Scientist: The target is an Actinomycetes protein containing a group II intron maturase-specific domain, and the binder is a nanobody.

The target sequence is: MMFTAFLPAISNQALKRLSKTVRSWGLHRRTAQESSDLARTVNPVVRGWMNYYGRFYRSALYPLLDRINTYLLRWIQKKYRVGTKQALRRLARGHTSRPKYFAHWTWAAPAGARLRTTRAV

The starting nanobody is: QVQLVESGGGLVQAGGSLRLSCAASGFTDSILVVHWYRQAPGKEREWVAAITYILDRIHYADSVKGRFTISRDNAKNTVYLQMNSLKPEDTAVYYCNVAVLDDDDDDPDYWGQGTQVTVSS

In silico complex, binder last:
């Protein structure tokens, strides 16, 4: 039996812990691996998070799940030596052809992204 | 010098509206995401909304979805939180948080000083 009353600790602290976990995977540095290897690493953990937090804190996960998409984008850029625009196209095509390839894509799809011209301050 | 300045807070009656601003300056690294958080007296800081820069995605906490709208003005390097249909439970100090891209995987983030929002019944 889970104590839902203890889920307030999943607010800021828990999100920080999950974020550090995602960062610790170093997805963007795994250029010797294939996308299936990345999915094998990410999916079991992320499914666990989606199941555990999905009842009460689903929307709070969305930025974290989208950060995984950002690391996947950086992985494409480094592995295939392409710029942001082409990497976004590859990521979007991957999602379109296999919408559940990464578990989090069911909640935070890397939809057909448009490039923005103003990024830096 | 990196600066984040929140503004737009104040006292408003229930059902009213406010627009918060987060003006960013001095950033030399690419912004990944801007978050809004809030902290009510005696409570932990909670996540409210996010806008991601590279994937141009917007996310909301369930408690504010449909009432709050996050947006950005790239020319002014400013992110806004339009808050409509305000409720007394929205009373809190609202904080802007900016995370930047760092190739060393130490994606540092920056916090503003906060702006008080008080919703009276």
């Amino acid at each position: 039996m889970m104590f839902t009353a203890f889920l307030p600790a999943i607010s800021n602290q828990a999100l920080k812990r999950l974020s550090k976990t995602v960062r610790s995977w170093g997805l963007h540095r795994r250029t010797a691996q294939e996308s299936s290897d990345l999915a094998r690493t990410v999916n079991p953990v992320v499914r666990g998070w989606m199941n555990y937090y999905g009842r009460f804190y689903r929307s709070a996960l969305y930025p974290l799940l989208d950060r995984i998409n950002t690391y996947l984008l950086r992985w494409i850029q480094k592995k295939y030596r392409v710029g942001t625009k082409q990497a976004l196209r590859r990521l979007a095509r991957g999602h379109t052809s296999r919408p559940k390839y990464f578990a989090h894509w069911t909640w935070a799809a890397p939809a057909g992204a448009r490039l923005r011209t103003t990024r830096a301050v | 010098q990196v600066q984040l300045v929140e503004s737009g807070g104040g006292l408003v009656q229930a059902g009213g509206s406010l627009r918060l601003s987060c003006a960013a300056s001095g950033f030399t690294d690419s912004i990944l995401v801007v978050h809004w958080y809030r902290q009510a007296p005696g409570k932990e800081r909670e996540w409210v909304a996010a806008i991601t820069y590279i994937l141009d995605r917007i996310h909301y906490a369930d408690s504010v979805k449909g009432r709050f709208t996050i947006s950005r003005d790239n020319a002014k390097n400013t992110v806004y939180l339009q808050m409509n249909s305000l409720k007394p439970e929205d009373t809190a100090v609202y904080y802007c948080n900016v995370a930047v891209l760092d190739d060393d995987d130490d994606d540092p983030d920056y916090w503003g000083q906060g702006t008080q929002v008080t919703v009276s019944s």

Where does it sit?

Colleague: On a mostly helical surface around target P63, D66 and T70. All structures and binding changes here are computed, not measured in a lab. Numbering runs sequentially along each chain rather than following an antibody scheme, and every edit is in the binder.

Scientist: In CDR1, L32 rests on target T70, while A99 in CDR3 grazes target R67. Is predicted binding worse or better with L32I and A99E?

Colleague: Better, so this becomes the reference, the design that edits build on and are compared with. The pose shifts, I32 lies against target R67, and E99 forms salt bridges with target K16, R23 and R67. Charge pairing may help, though neither edit is isolated.

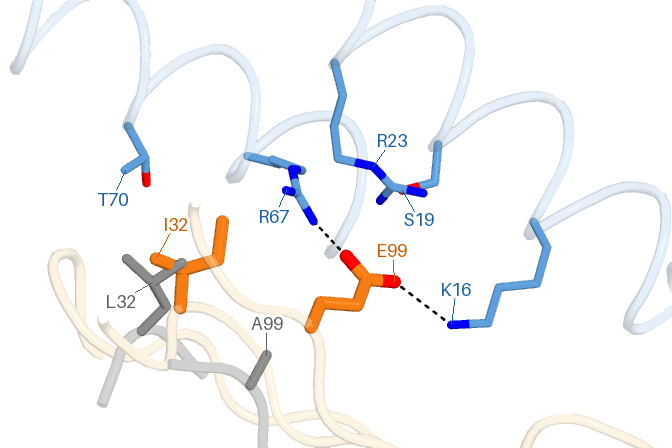
A99E and L32I, with old side chains gray, new ones orange, and target residues including K16, R23 and R67 blue. The close-ups each come from a single predicted structure, whose polar contacts are dashed; the discussion ignores those that don't recur across predictions.

Scientist: In CDR3, L101 touches target Y71, D107 pairs with target R23, and D109 meets target K16. Would L101G, D107N and D109S be a step backward?

Colleague: Yes, predicted binding worsens greatly. G101 and S109 make no steady contact, N107 only brushes the target, and binder V100 loses its backbone hydrogen bond to target R67. Glycine may both remove packing and loosen the loop.

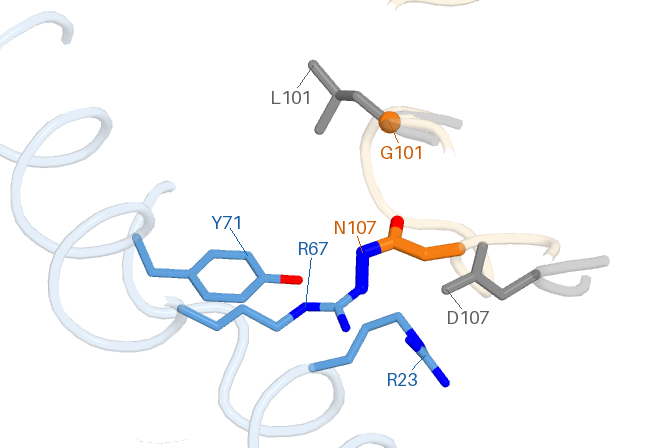
D107N and L101G near target R23, R67 and Y71, with the old binder laid onto the new pose.

Scientist: I32 touches target R67, and N97 hydrogen-bonds to target K16. In CDR2, R57 pairs with target D66 and bonds to the target's A109 backbone. Does a design with I32Y, R57W and N97Y gain or lose affinity?

Colleague: It is predicted to lose a great deal. No reliable pose emerges, so contacts cannot explain why, though the bulky aromatics may not fit.

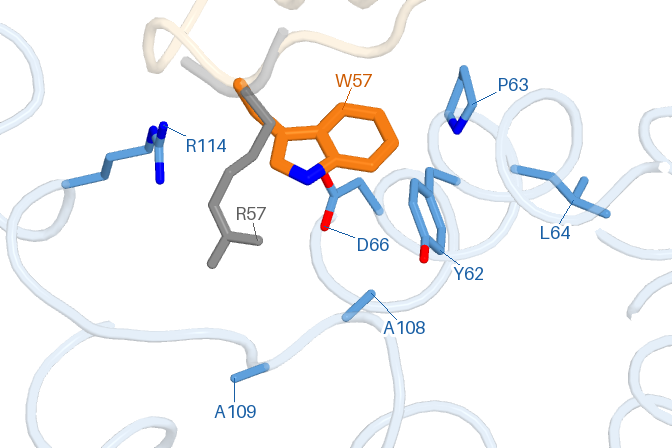
R57W laid onto the earlier design's pose, near target D66, A109 and R114.

Scientist: Is binding worse or better with R57L alone, replacing that same partner of target D66 and A109?

Colleague: Far worse in the prediction, with no dependable placement. In this setting, leucine apparently cannot make up for arginine's polar contacts.

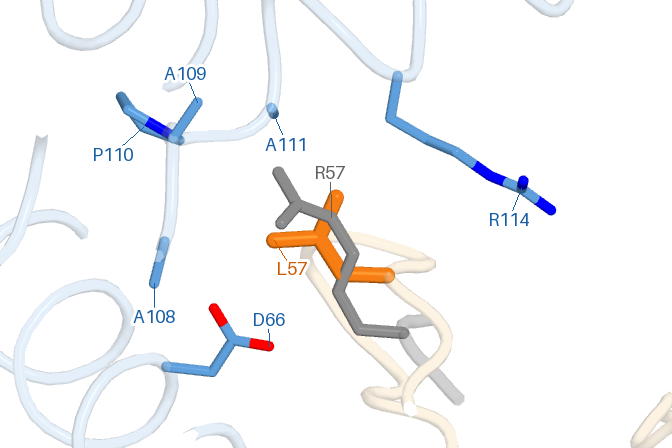
R57L near target D66, A109 and A111.

Scientist: In CDR2, I54 touches target T70 and R74, while H59 lies against target Y62 and P63 and hydrogen-bonds to D66. Would I54N with H59Y set the binder back?

Colleague: Yes, modelled binding falls sharply and the pose is uncertain. Asparagine may give up hydrophobic packing, or tyrosine may be too large for histidine's place.

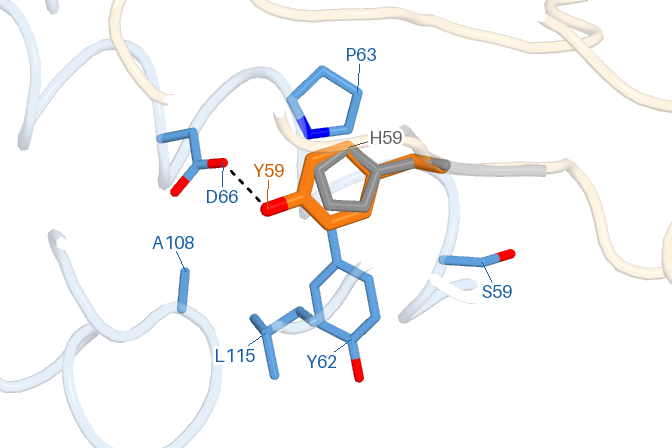
H59Y near target Y62, P63 and D66.

Scientist: I32, L101 and D107 meet target R67, Y71 and R23, respectively. Do I32L, L101I and D107N gain or lose affinity against the reference?

Colleague: Neither; predicted affinity is about conserved, and the reference stays. L32 touches target R67, T70 and Y71, I101 touches target Y71 and R74, and N107 loses the salt bridge. Similar hydrophobic side chains seem to substitute well, and that bridge looks dispensable here.

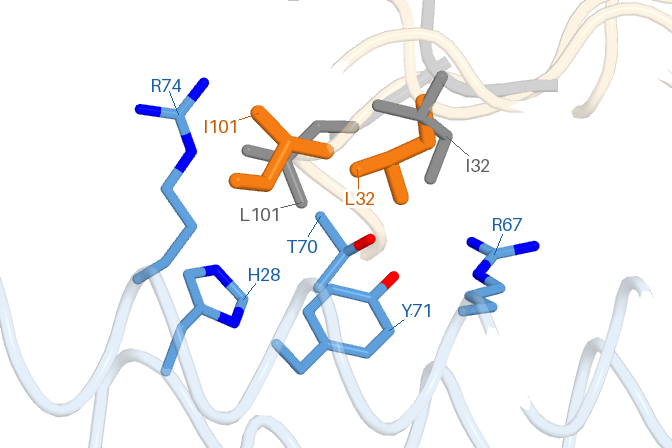
L101I and I32L near target R67, T70, Y71 and R74.

Scientist: Is binding worse or better with I32R, replacing the isoleucine against target R67?

Colleague: It is predicted to be worse. R32 still touches target R67, putting like charges together. Repulsion may disturb nearby CDR3, where V100 loses its bond to target R67 and L101 leaves target Y71.

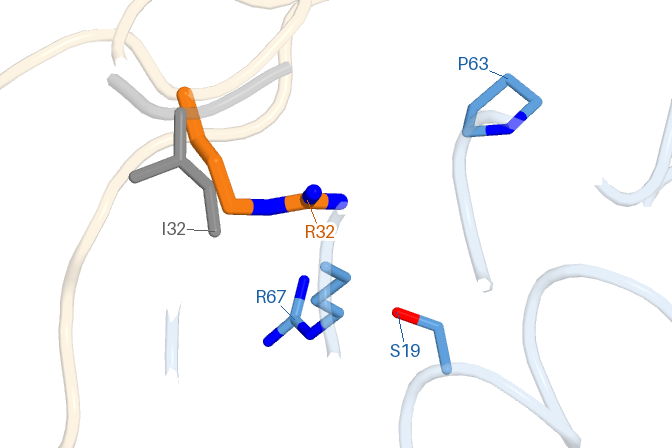
I32R near target S19, P63 and R67.

Scientist: V33 has no steady contact, R57 holds target D66 and A109, and D109 touches target K16. Would V33M, R57W and D109E be a step backward?

Colleague: Yes, a large predicted one, leaving no trustworthy pose. Tryptophan at 57 is again a suspect, but the other edits could contribute.

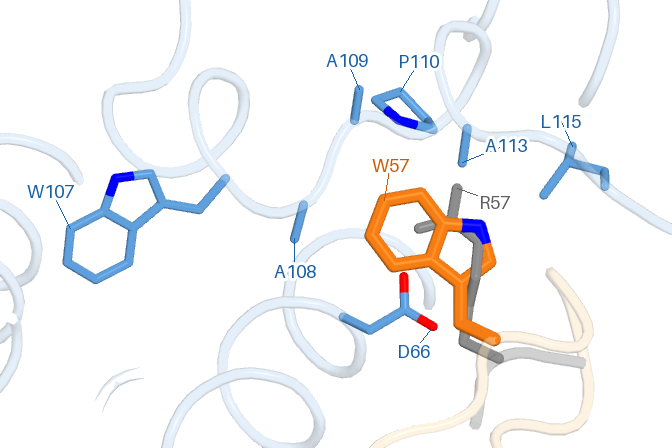
R57W near target D66, W107 and A109.

Scientist: S30 in CDR1 has no regular partner, and L55 in CDR2 rests on target N69. Does S30Y with L55G gain or lose affinity?

Colleague: It loses much of its predicted affinity, and its placement is unclear. Glycine might cost CDR2 packing and rigidity, though the tyrosine's effect cannot be separated.

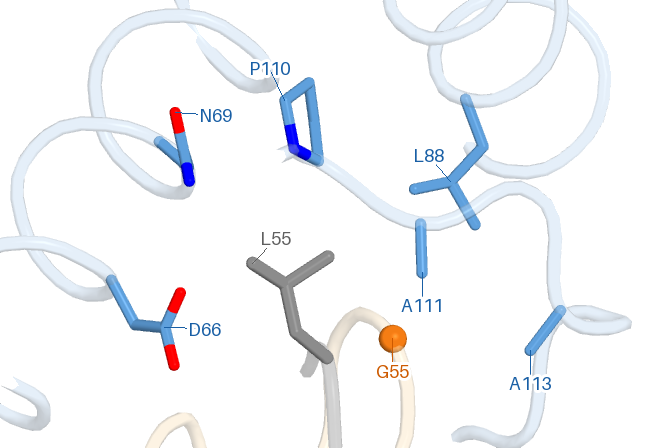
L55G near target D66, N69 and L88.

Scientist: E99 bridges to target K16, R23 and R67, and D109 touches target K16. Is binding worse or better with E99P and D109R?

Colleague: Neither; the prediction is about unchanged, so the reference stays. P99 merely grazes target R67, and R109 has no steady partner. The pose shifts, bringing binder E44, W47 and I54 against target N12, Y62 and L88, respectively. These contacts may offset the lost salt bridges.

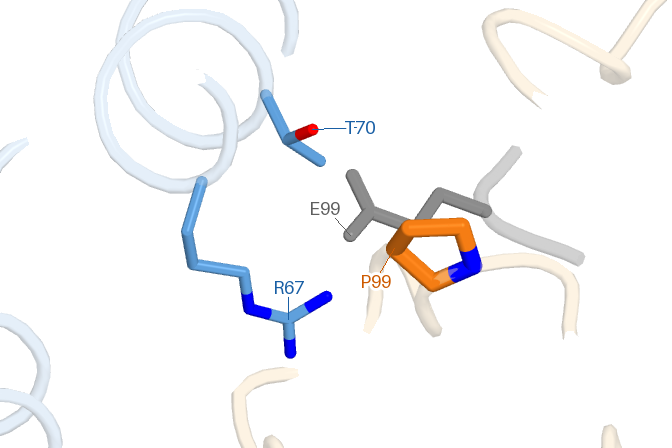
E99P near target R67 and T70, with the old binder laid onto the new pose.

Scientist: V33 in CDR1 makes no lasting target contact. Would V33I be a step backward?

Colleague: No, a large predicted step forward, and it becomes the reference. I33 reaches target P63, while binder I32 gains target T70 and binder L101 gains target R74, although some other contacts lapse. The extra carbon probably fills a gap against the nonpolar proline ring.

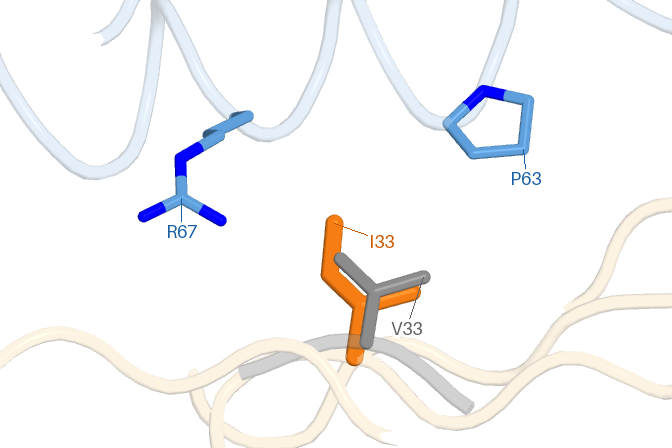
V33I near target P63 and R67.

Scientist: In CDR2, T52 touches target D66, R57 still holds target D66 and A109, and I58 has no steady contact. Do T52S, R57L and I58T gain or lose affinity?

Colleague: They gain predicted affinity, and all enter the reference. S52 hydrogen-bonds to target D66, L57 settles against target loop residues A111 and G112, and T58 remains without a partner. Binder L55 adds a backbone bond to target G112, and binder D56 a salt bridge to target R114. Serine may take over arginine's polar role, freeing leucine to pack. That could explain why R57L fares differently here, but I33 and T58 are also new since then.

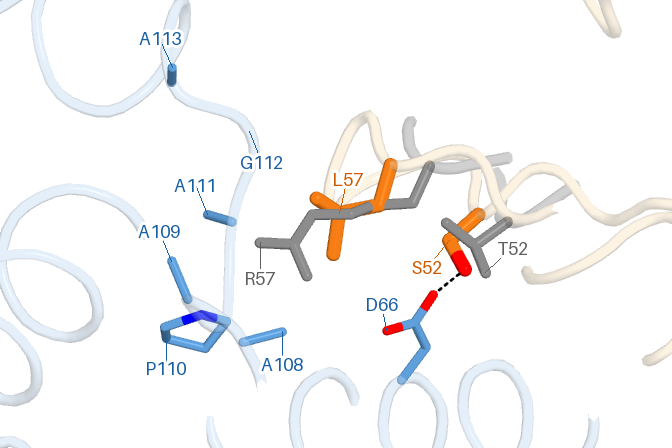
R57L and T52S near target D66, A111 and G112.

Scientist: With L57 against target A111 and G112, is binding worse or better with L57W?

Colleague: Far worse, as modelled. W57 lies on target D66 instead, the pose shifts, and binder L55 loses its bond to target G112. The large ring probably cannot fit against the loop as leucine does.

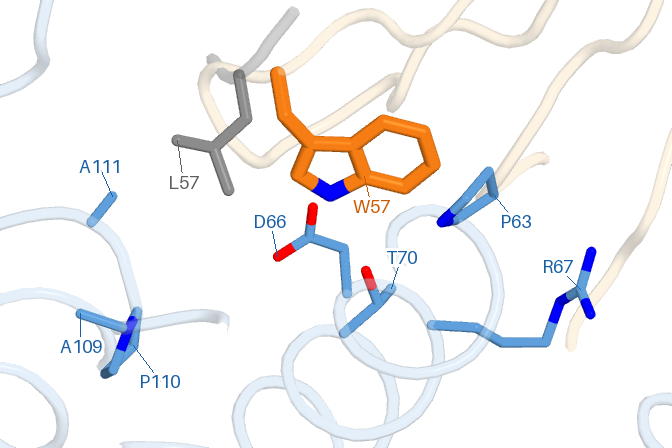
L57W near target D66, P110 and A111.

Scientist: Would L57N, replacing the same contact with target A111 and G112, be a step backward?

Colleague: Yes, predicted binding worsens. N57 hydrogen-bonds to target D66, but the loop packing goes, as does binder D56's bridge to target R114. The new bond seems too little compensation.

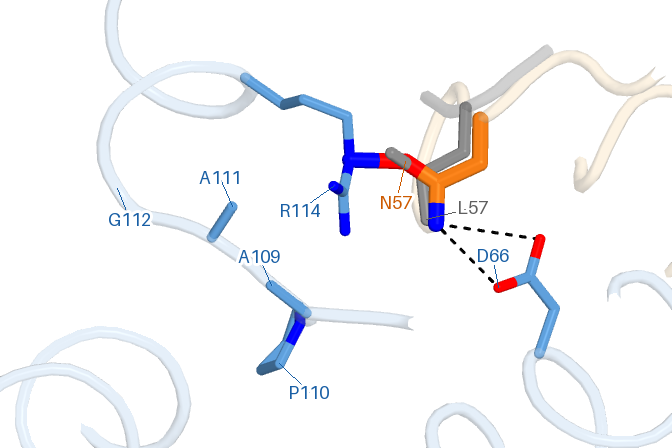
L57N near target D66, A111, G112 and R114.

Scientist: I33 sits against target P63 and R67, while D56 pairs with target R114 and touches L115. Does I33E with D56L gain or lose affinity?

Colleague: It is expected to lose heavily, with no credible pose. Burying a charge beside proline and removing a salt bridge could each be costly.

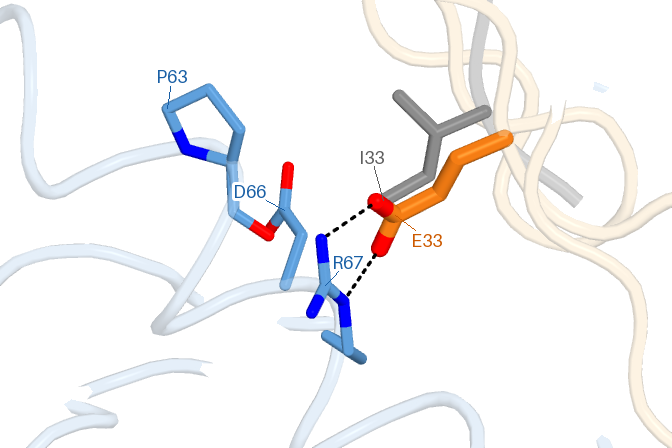
I33E near target P63, D66 and R67.

Scientist: Which design comes out best overall?

Colleague: The one carrying L32I, V33I, T52S, R57L, I58T and A99E. It has a confidently modelled interface and is predicted to bind far better than the start.

Its sequence is: QVQLVESGGGLVQAGGSLRLSCAASGFTDSIIIVHWYRQAPGKEREWVAAISYILDLTHYADSVKGRFTISRDNAKNTVYLQMNSLKPEDTAVYYCNVEVLDDDDDDPDYWGQGTQVTVSS

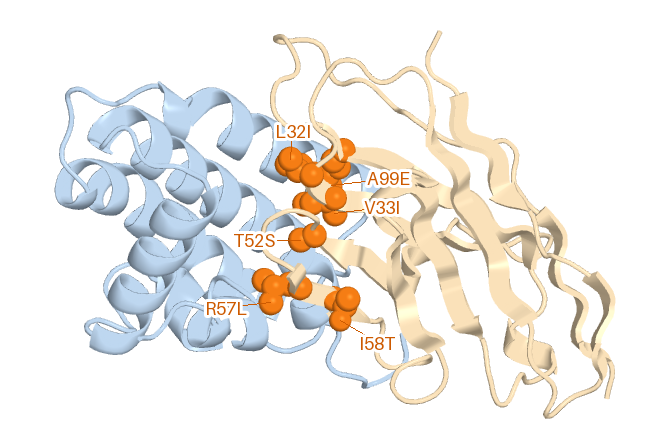
The whole final complex, with the target pale blue, the binder pale orange, and side chains that differ from the start as orange spheres.

Scientist: So what does this target want from a binder?

Colleague: The predictions favor medium-sized hydrophobic side chains against its helices. The clearest case is isoleucine at 33, which joins binder H35, W47 and A50 around target P63. Isoleucine or leucine suits binder 32, by target R67 and T70, and binder 101, by target Y71 and R74.

In CDR2, they favor S52 and H59 hydrogen-bonding to target D66, hydrophobic I54 and L55, and acidic D56 facing target R114. Leucine at 57 suits the target loop, but is favored only in the design that also has I33, S52 and T58. Binder E99 complements target R23 and R67, though a shifted pose can do without it.

They argue against positive charge at 32 and against tryptophan or asparagine at 57. Less certainly, because those edits come in combinations, they also disfavor glycine at 55 or 101, charge at 33, and losing the acid at 56.